The target was a DUF306 domain-containing protein from Sphingomonadales.

Target sequence: MKKCTAFSAAALTAAFLALAGCTGDTATRPPAEVPPPAASGLSGTSWKLVNFQSSDDAQGTATPGEGRSYTLEFGADGALAMQLDCNRGRATYAAGASNALTIGPVASTRALCPQPDIGQTLAARLPDVASYTLRDGHLFLALKMDGGIFEFAPL

Starting minibinder sequence: GELERKVREFFRWALENGIESPEDFHAAYMRFLAENGFENFLKFTDPETAQQAPDEEYDRAKRLYQDIWRRYQAALERRRRQ

Predicted complex (target, then binder):
Amino acid sequence: MKKCTAFSAAALTAAFLALAGCTGDTATRPPAEVPPPAASGLSGTSWKLVNFQSSDDAQGTATPGEGRSYTLEFGADGALAMQLDCNRGRATYAAGASNALTIGPVASTRALCPQPDIGQTLAARLPDVASYTLRDGHLFLALKMDGGIFEFAPL
Amino acid sequence: GELERKVREFFRWALENGIESPEDFHAAYMRFLAENGFENFLKFTDPETAQQAPDEEYDRAKRLYQDIWRRYQAALERRRRQ
Repeated sequence: MKKCTAFSAAALTAAFLALAGCTGDTATRPPAEVPPPAASGLSGTSWKLVNFQSSDDAQGTATPGEGRSYTLEFGADGALAMQLDCNRGRATYAAGASNALTIGPVASTRALCPQPDIGQTLAARLPDVASYTLRDGHLFLALKMDGGIFEFAPL
Repeated sequence: GELERKVREFFRWALENGIESPEDFHAAYMRFLAENGFENFLKFTDPETAQQAPDEEYDRAKRLYQDIWRRYQAALERRRRQ
């Protein structure tokens, strides 16, 4: 309850001073209040990897192996959960102005999944993401320094 | 050595049995490891065990699996050209 209770005005009949008393509201928030997680078009969304395109070299397009699934789930609290085929991963994310996107280090399990397995590439390169684009229902994550683009479709 | 001989026997068996998909190969490789007592490599197919293992042991198991996969794909390709 955020009402001002500061008024040990022992008599509630002094309600006129209690009216001047503030409720325990937002005027004096604790300094430790964390800003809301990144409130963007990403929060609450889940995505499945379609491909990785290296934009600056002859590596071409890498795609998930047939029947393999790699997913991202952007939580409202800045948590990024991921499925990496037979592995699971976690990171943090923050969206900023001008579609800036920062993804922290990925912590994941590392079982050896059926080959080929693009999950290690995804986990290793997600911290290099600099920006995102939502276009035609797809999510594009661009790596810094023209490192490439991950494309995701909605789950 | 003994590992390489066992891998050649495994490839021969896998080719004879039509093992081609990634999923079928993964299952066959796990069986191969188990039947030949290669538990130090088999354990890395379990996420919890793999996470807690020393990095050097994990890296060796990963390189072995990736090498065996690449070599088997090459063997499949050679058979298809014949």

All structures and changes in binding were computational predictions, and none was confirmed by experiment.

Carrying valine in place of Glu23, leucine in place of His26, tyrosine in place of Phe44 and arginine in place of Gln66, the binder was predicted to bind less well than the starting parent sequence. Val23 lay against target Pro114 but gave up glutamate's salt bridge to target Arg68. Leu26 and Tyr44 kept their predecessors' contacts, while binder Tyr58 lost its hydrogen bond to target Gln120. No single mutation could be blamed.

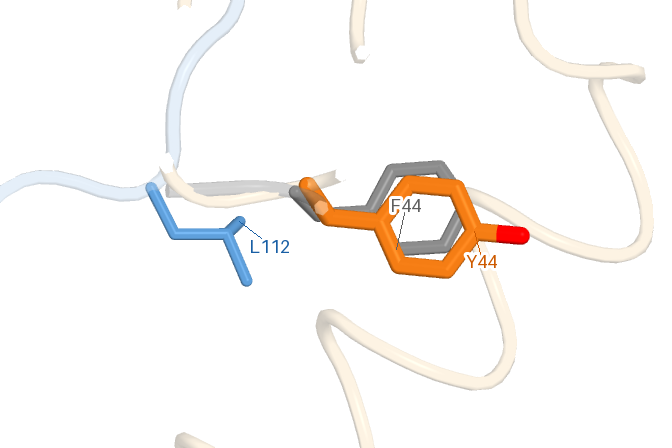
Tyrosine in place of Phe44 beside target Leu112, with the old side chain gray, the new one orange and the target's residues blue. Only one of the repeated predictions is pictured each time, with dashes for its possible hydrogen bonds; the text follows the consensus of the predictions, so the two can differ.

After the parent sequence received methionine in place of Pro22, phenylalanine in place of Asp46, glutamate in place of Ala50 and glycine in place of Asp55, its predicted binding was far looser. The complex could not be modelled reliably. Ala50 and Asp55 had both held target Arg110, by a backbone hydrogen bond and a salt bridge respectively, so disturbing that grip was a plausible cause.

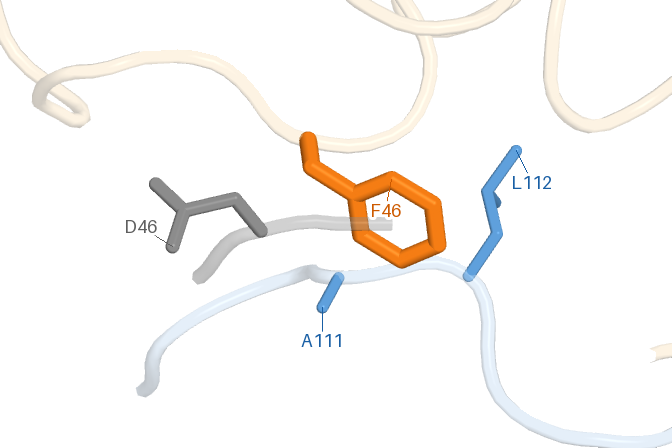
Phenylalanine in place of Asp46, overlaid on the parent's pose near target Ala111 and Leu112.

Isoleucine in place of His26, tryptophan in place of Gln51, isoleucine in place of Ala61 and threonine in place of Trp69 had a predicted consequence for complex formation: a large loss. Trp51, in the loop before the fourth helix, spread across target Gly89, Arg90 and Ala107 to Thr109. Binder Phe44 left target Leu112, its backbone hydrogen bond slipping to Ala111. The added surface apparently did not compensate for that altered alignment.

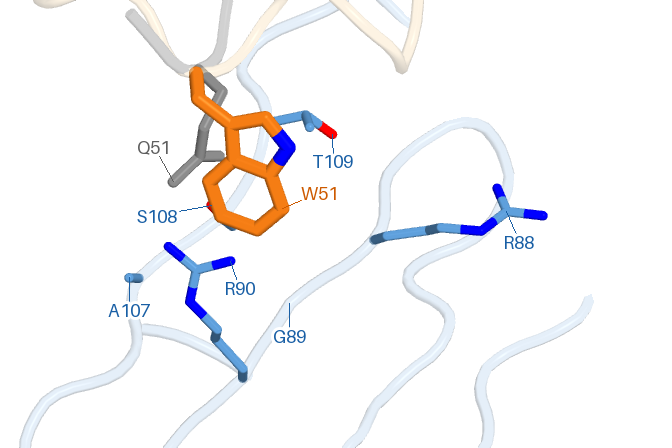
Tryptophan in place of Gln51 near target Gly89, Arg90 and Ala107 to Thr109, with the parent overlaid on the new pose.

Due to glutamate in place of Asp55 and methionine in place of Tyr58, both in the fourth helix, the modelled interaction was undermined. Glu55 kept the negative charge but lost the salt bridge to target Arg110, suggesting that geometry also mattered. Met58 still rested against target Arg110 and Leu112, but without a hydroxyl it lacked tyrosine's hydrogen bonds to the Arg110 backbone and Gln120.

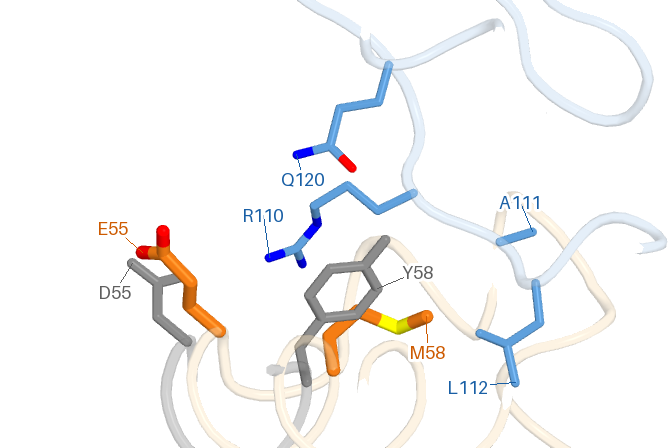
Methionine in place of Tyr58 and glutamate in place of Asp55, with target Arg110, Ala111, Leu112 and Gln120.

Taken as a pair, leucine in place of Phe38 and valine in place of Ala53 appeared binding-neutral in the prediction, and the parent sequence was retained. Neither side chain at loop position 38 engaged the target consistently. Position 53 bonded to target Arg110 through its backbone, which valine could offer just as alanine had.

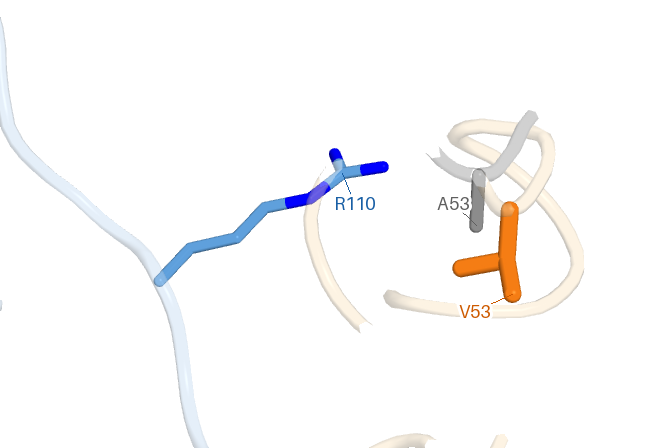
Valine in place of Ala53 beside target Arg110.

Carrying glutamate in place of Pro22, glycine in place of Asp46 and aspartate in place of Pro47, the binder was severely impaired in predicted binding relative to the parent sequence. No dependable arrangement of the chains emerged. Pro47 had nestled against target Thr109 and Ala111, and exchanging its rigid ring for a charge, next to a flexible glycine, may have unsettled the loop.

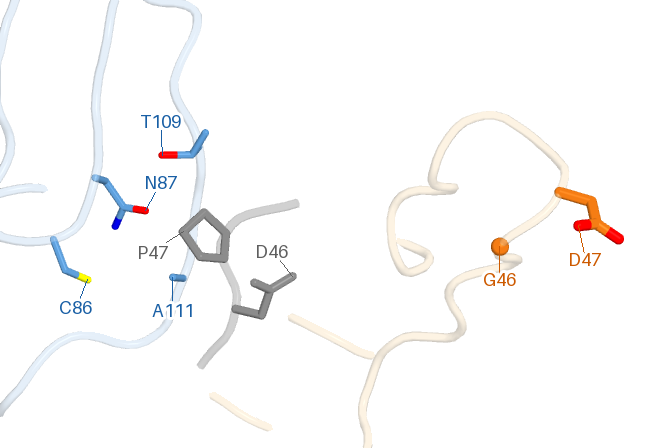
Aspartate in place of Pro47 and glycine in place of Asp46, overlaid on the parent's pose near target Cys86, Asn87, Thr109 and Ala111.

After the introduction of leucine in place of both Glu23 and Phe44, the binder was predicted to bind tighter, and this design became the parent sequence. In the second helix, Leu23 traded the salt bridge for close contact with target Gly67, Arg68 and Pro114. A nonpolar side chain may have suited the proline ring and arginine's hydrocarbon stem, though the two mutations were not separated. In the third helix, Leu44 preserved both the packing and the backbone hydrogen bond with target Leu112.

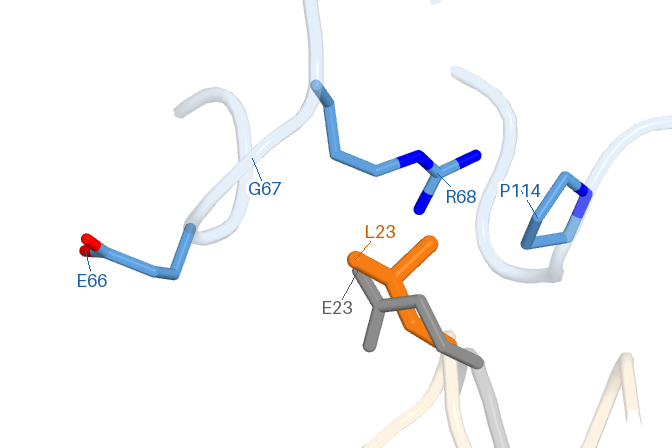
Leucine in place of Glu23, with target Glu66, Gly67, Arg68 and Pro114.

For lysine in place of Gln51 and arginine in place of Tyr58, the computed consequence was a large loss of binding. The binder's placement became uncertain. Gln51 had only grazed the target, whereas Tyr58 had leaned on target Arg110 and Leu112. Removing that ring and adding positive charges near Arg110 could both have contributed.

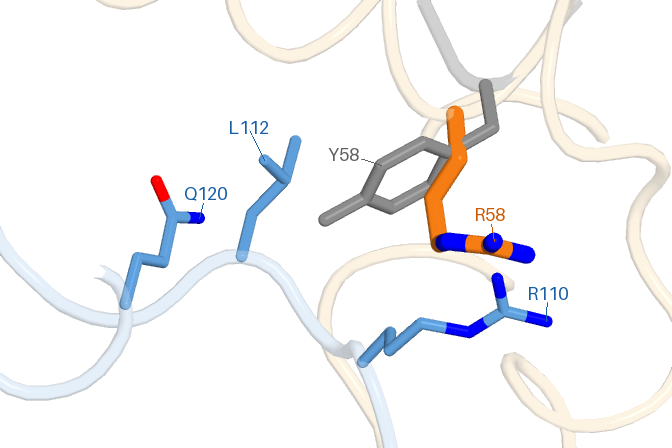
Arginine in place of Tyr58, with target Arg110, Leu112 and Gln120.

Due to tryptophan in place of Leu44, arginine in place of Ala50 and threonine in place of Gln66, the predicted interaction was badly undermined. With no trustworthy structure, explanations remained tentative. Tryptophan may have crowded the backbone pairing with target Leu112, and Arg50 brought bulk and a like charge to a position that had adjoined target Arg110.

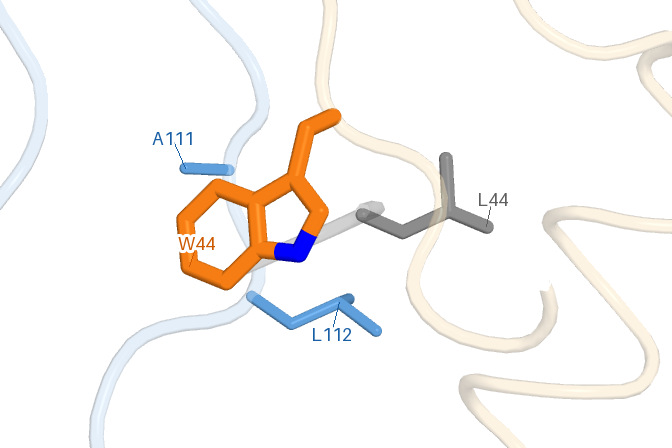
Tryptophan in place of Leu44, overlaid on the parent's pose beside target Ala111 and Leu112.

Taken together, leucine in place of Ala50 and lysine in place of Pro54 were predicted to disfavor binding strongly. The binder shifted, and Leu50 met target Arg90 and Ser108 instead of Arg110 and Ala111, while Lys54 found no lasting partner. Binder Leu44 lost its backbone bond to target Leu112. The original fit seemed to leave little room at position 50.

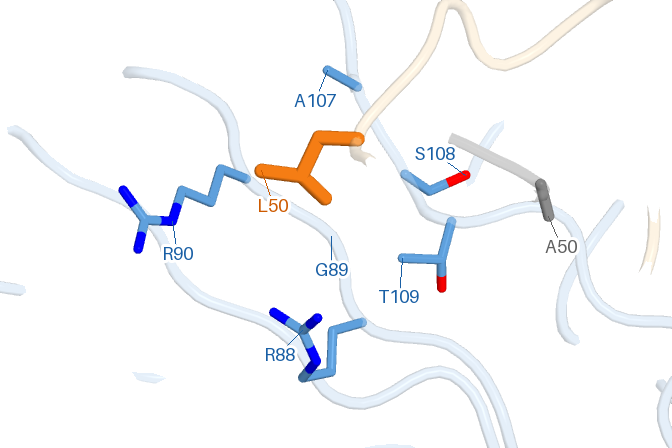
Leucine in place of Ala50 near target Arg90 and Ser108, with the parent overlaid on the new pose.

Carrying arginine in place of Lys43, phenylalanine in place of Thr45 and serine in place of Pro54, the binder was improved in predicted binding and became the new parent sequence. Where threonine had only brushed the target, Phe45 in the third helix pressed against target Leu112. Arg43 and Ser54 made little or no contact. Better burial of that leucine was thus a plausible, unisolated explanation, although binder Ala50 lost its hydrogen bond to target Arg110 and binder Leu23 left target Arg68.

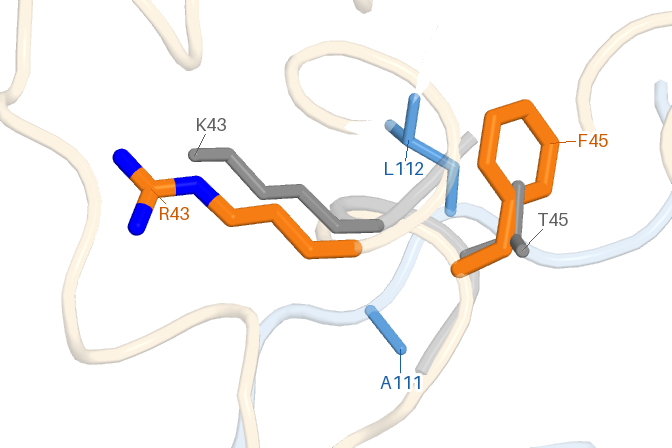
Phenylalanine in place of Thr45 and arginine in place of Lys43, with target Ala111 and Leu112.

Once given phenylalanine in place of Tyr58 and glutamate in place of Lys62, the binder was expected to bind far more loosely. Both original residues had touched target Leu112 and hydrogen-bonded to Gln120. Now Phe58 sat by target Arg90 and Ala107 to Thr109, and Glu62 formed a salt bridge with target Arg110. The missing hydroxyl, the reversed charge or both may have displaced the helix.

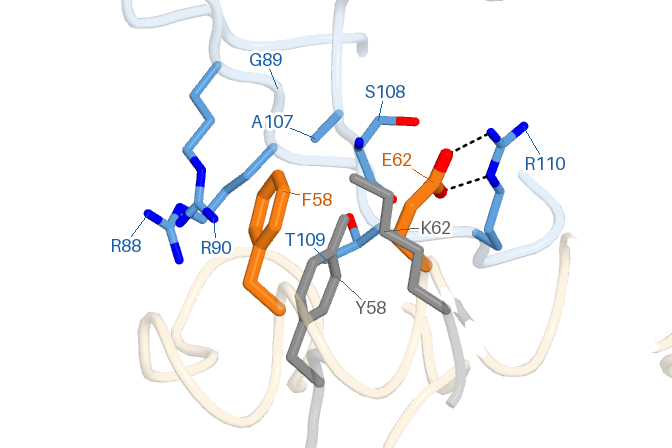
Phenylalanine in place of Tyr58 and glutamate in place of Lys62 near target Arg90 and Ala107 to Arg110, with the parent overlaid on the new pose.

With serine in place of Ala53, asparagine in place of Tyr58 and glutamate in place of Ala61, the predicted consequence for complex formation was a loss. Asn58, probably too short, only skimmed target Arg110 and Leu112, and Ser53 no longer made the backbone bond to Arg110. A new hydrogen bond from binder Gln66 to target Gln115 was apparently insufficient compensation.

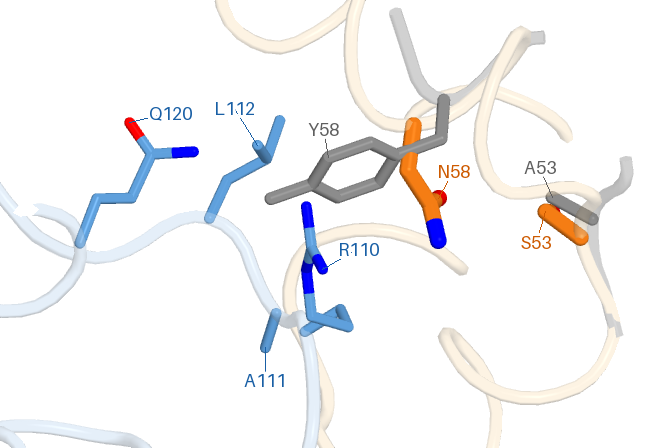
Asparagine in place of Tyr58 and serine in place of Ala53, with target Arg110, Ala111, Leu112 and Gln120.

Due to leucine in place of Pro22, tyrosine in place of Gln51 and glutamine in place of Tyr65, the computed interaction was weakened. In the fourth helix, Gln65 gained hydrogen bonds to target Gln115 and the Cys113 backbone but abandoned tyrosine's contact with Leu112. Leu22 and Tyr51 made little or no contact, so covering the target's leucine may have been worth more than the new polar bonds.

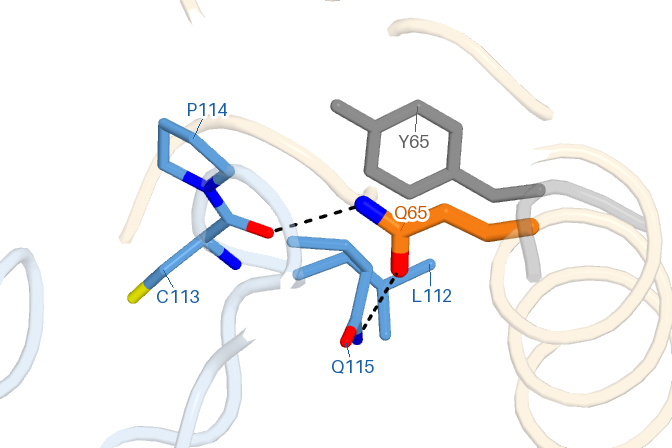
Glutamine in place of Tyr65, with target Leu112 to Gln115.

Taken jointly, arginine in place of Leu44 and asparagine in place of Ala50 appeared in the model to disfavor binding greatly. Asn50 hydrogen-bonded to the backbone of target Arg110, but Arg44 disengaged from target Leu112, losing the backbone bond along with the side-chain contact. A charged group was probably a poor neighbor for that nonpolar residue.

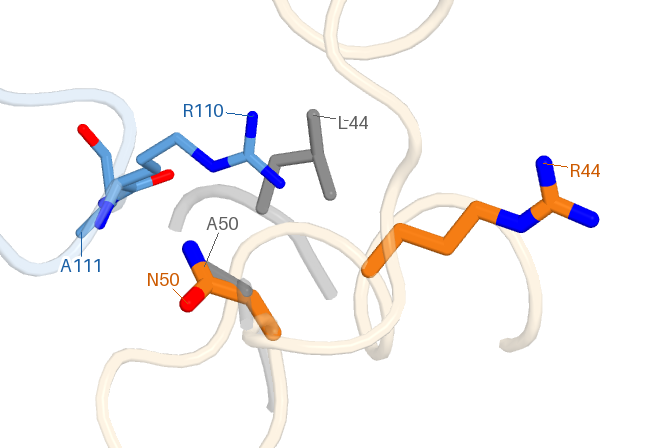
Arginine in place of Leu44 and asparagine in place of Ala50 near target Arg110 and Ala111, with the parent overlaid on the new pose.

Carrying asparagine in place of Phe45 and glycine in place of Tyr58, the binder was predicted to be greatly impaired relative to the parent sequence. It could not be placed on the target with any certainty. Both mutations removed aromatic rings that had flanked target Leu112, and glycine may also have destabilized the fourth helix.

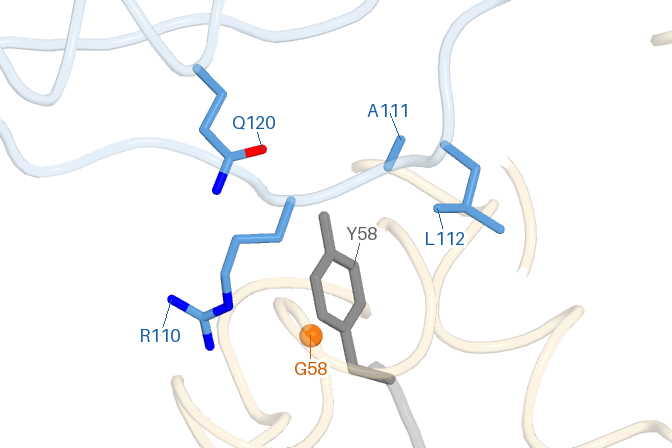
Glycine in place of Tyr58, with target Arg110, Ala111, Leu112 and Gln120.

After receiving glutamate in place of Arg12, methionine in place of Phe32, phenylalanine in place of Leu44 and glycine in place of Gln51, the binder was predicted to bind tighter and became the parent sequence. The restored Phe44 engaged target Leu112 as leucine had, and positions 12 and 32 had no consistent target contact. Binder Ala50 regained its backbone bond to target Arg110, perhaps helped by the flexible Gly51, and binder Gln66 bonded to target Gln115. The contacts did not single out a responsible mutation.

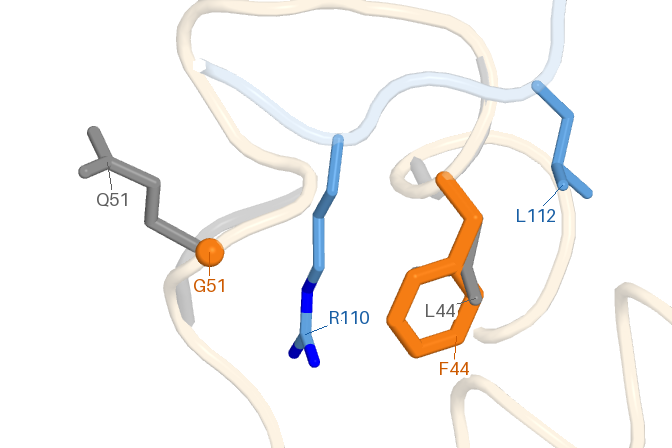
Phenylalanine in place of Leu44 and glycine in place of Gln51, with target Arg110 and Leu112.

For histidine in place of Pro22, tryptophan in place of Leu23 and phenylalanine in place of Lys62, the predicted effect on complex formation was a large loss. His22 bonded to the backbone of target Gln115, and Trp23 reached target Arg68 as well as Pro114. However, Phe62 lacked lysine's hydrogen bond to target Gln120, and binder Ala50 and Tyr65 released target Arg110 and Gln115, respectively. Bulk at one edge may have loosened the fit elsewhere.

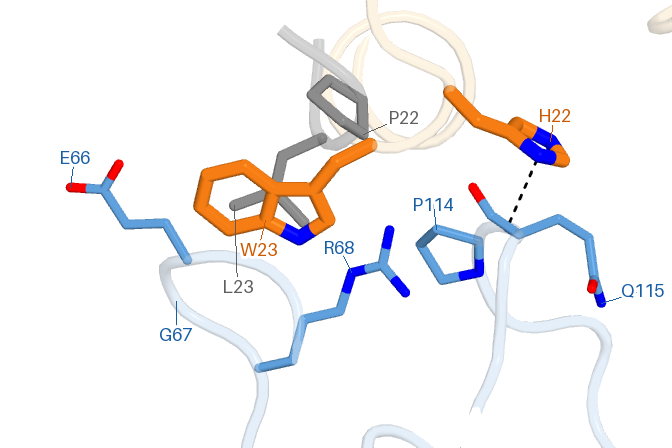
Tryptophan in place of Leu23 and histidine in place of Pro22, with target Glu66 to Arg68, Pro114 and Gln115.

The best design, predicted to bind far better than the start and with a confidently modelled interface, carried the new residues Glu12, Leu23, Met32, Arg43, Phe45, Gly51 and Ser54.

Final sequence: GELERKVREFFEWALENGIESPLDFHAAYMRMLAENGFENFLRFFDPETAGQASDEEYDRAKRLYQDIWRRYQAALERRRRQ

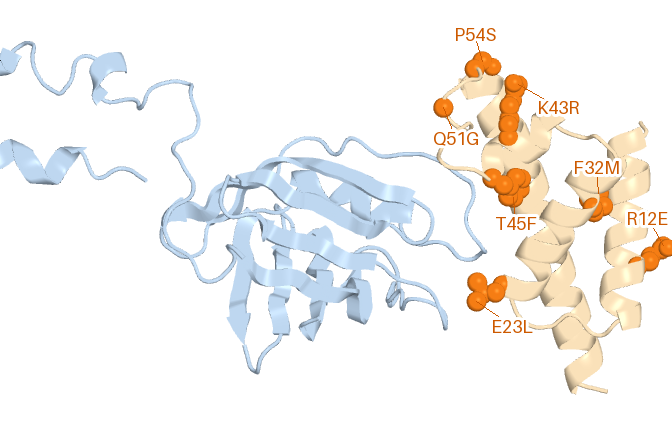
The final complex, with the target pale blue, the binder pale orange and side chains that differ from the start as orange spheres.

The predictions favored a binder that gripped the target loop from Thr109 to Gln115, although mutations always came in groups, so each positional preference remained an inference. Target Leu112 was best surrounded by the binder's phenylalanine or leucine at 44, with its backbone hydrogen bond intact, along with Phe45, Tyr58, Lys62 and Tyr65. Target Arg110 was held by binder Asp55 and the backbones of a small Ala50 and of residue 53, where valine was also tolerated. Binder Tyr58 served both sites with its ring and hydroxyl, and joined Lys62 in bonding to target Gln120. At the edges, the models favored binder Pro47 against target Thr109 and Ala111, binder Leu23 and His26 against target Pro114, and binder Gln66 and Trp69 beside target Gln115.

The predictions disfavored designs that replaced binder Tyr58, Asp55, Lys62 or Pro22, enlarged Ala50, or put arginine or tryptophan at 44. New contacts generally did not pay when they came with a shifted grip on target Arg110 and Leu112.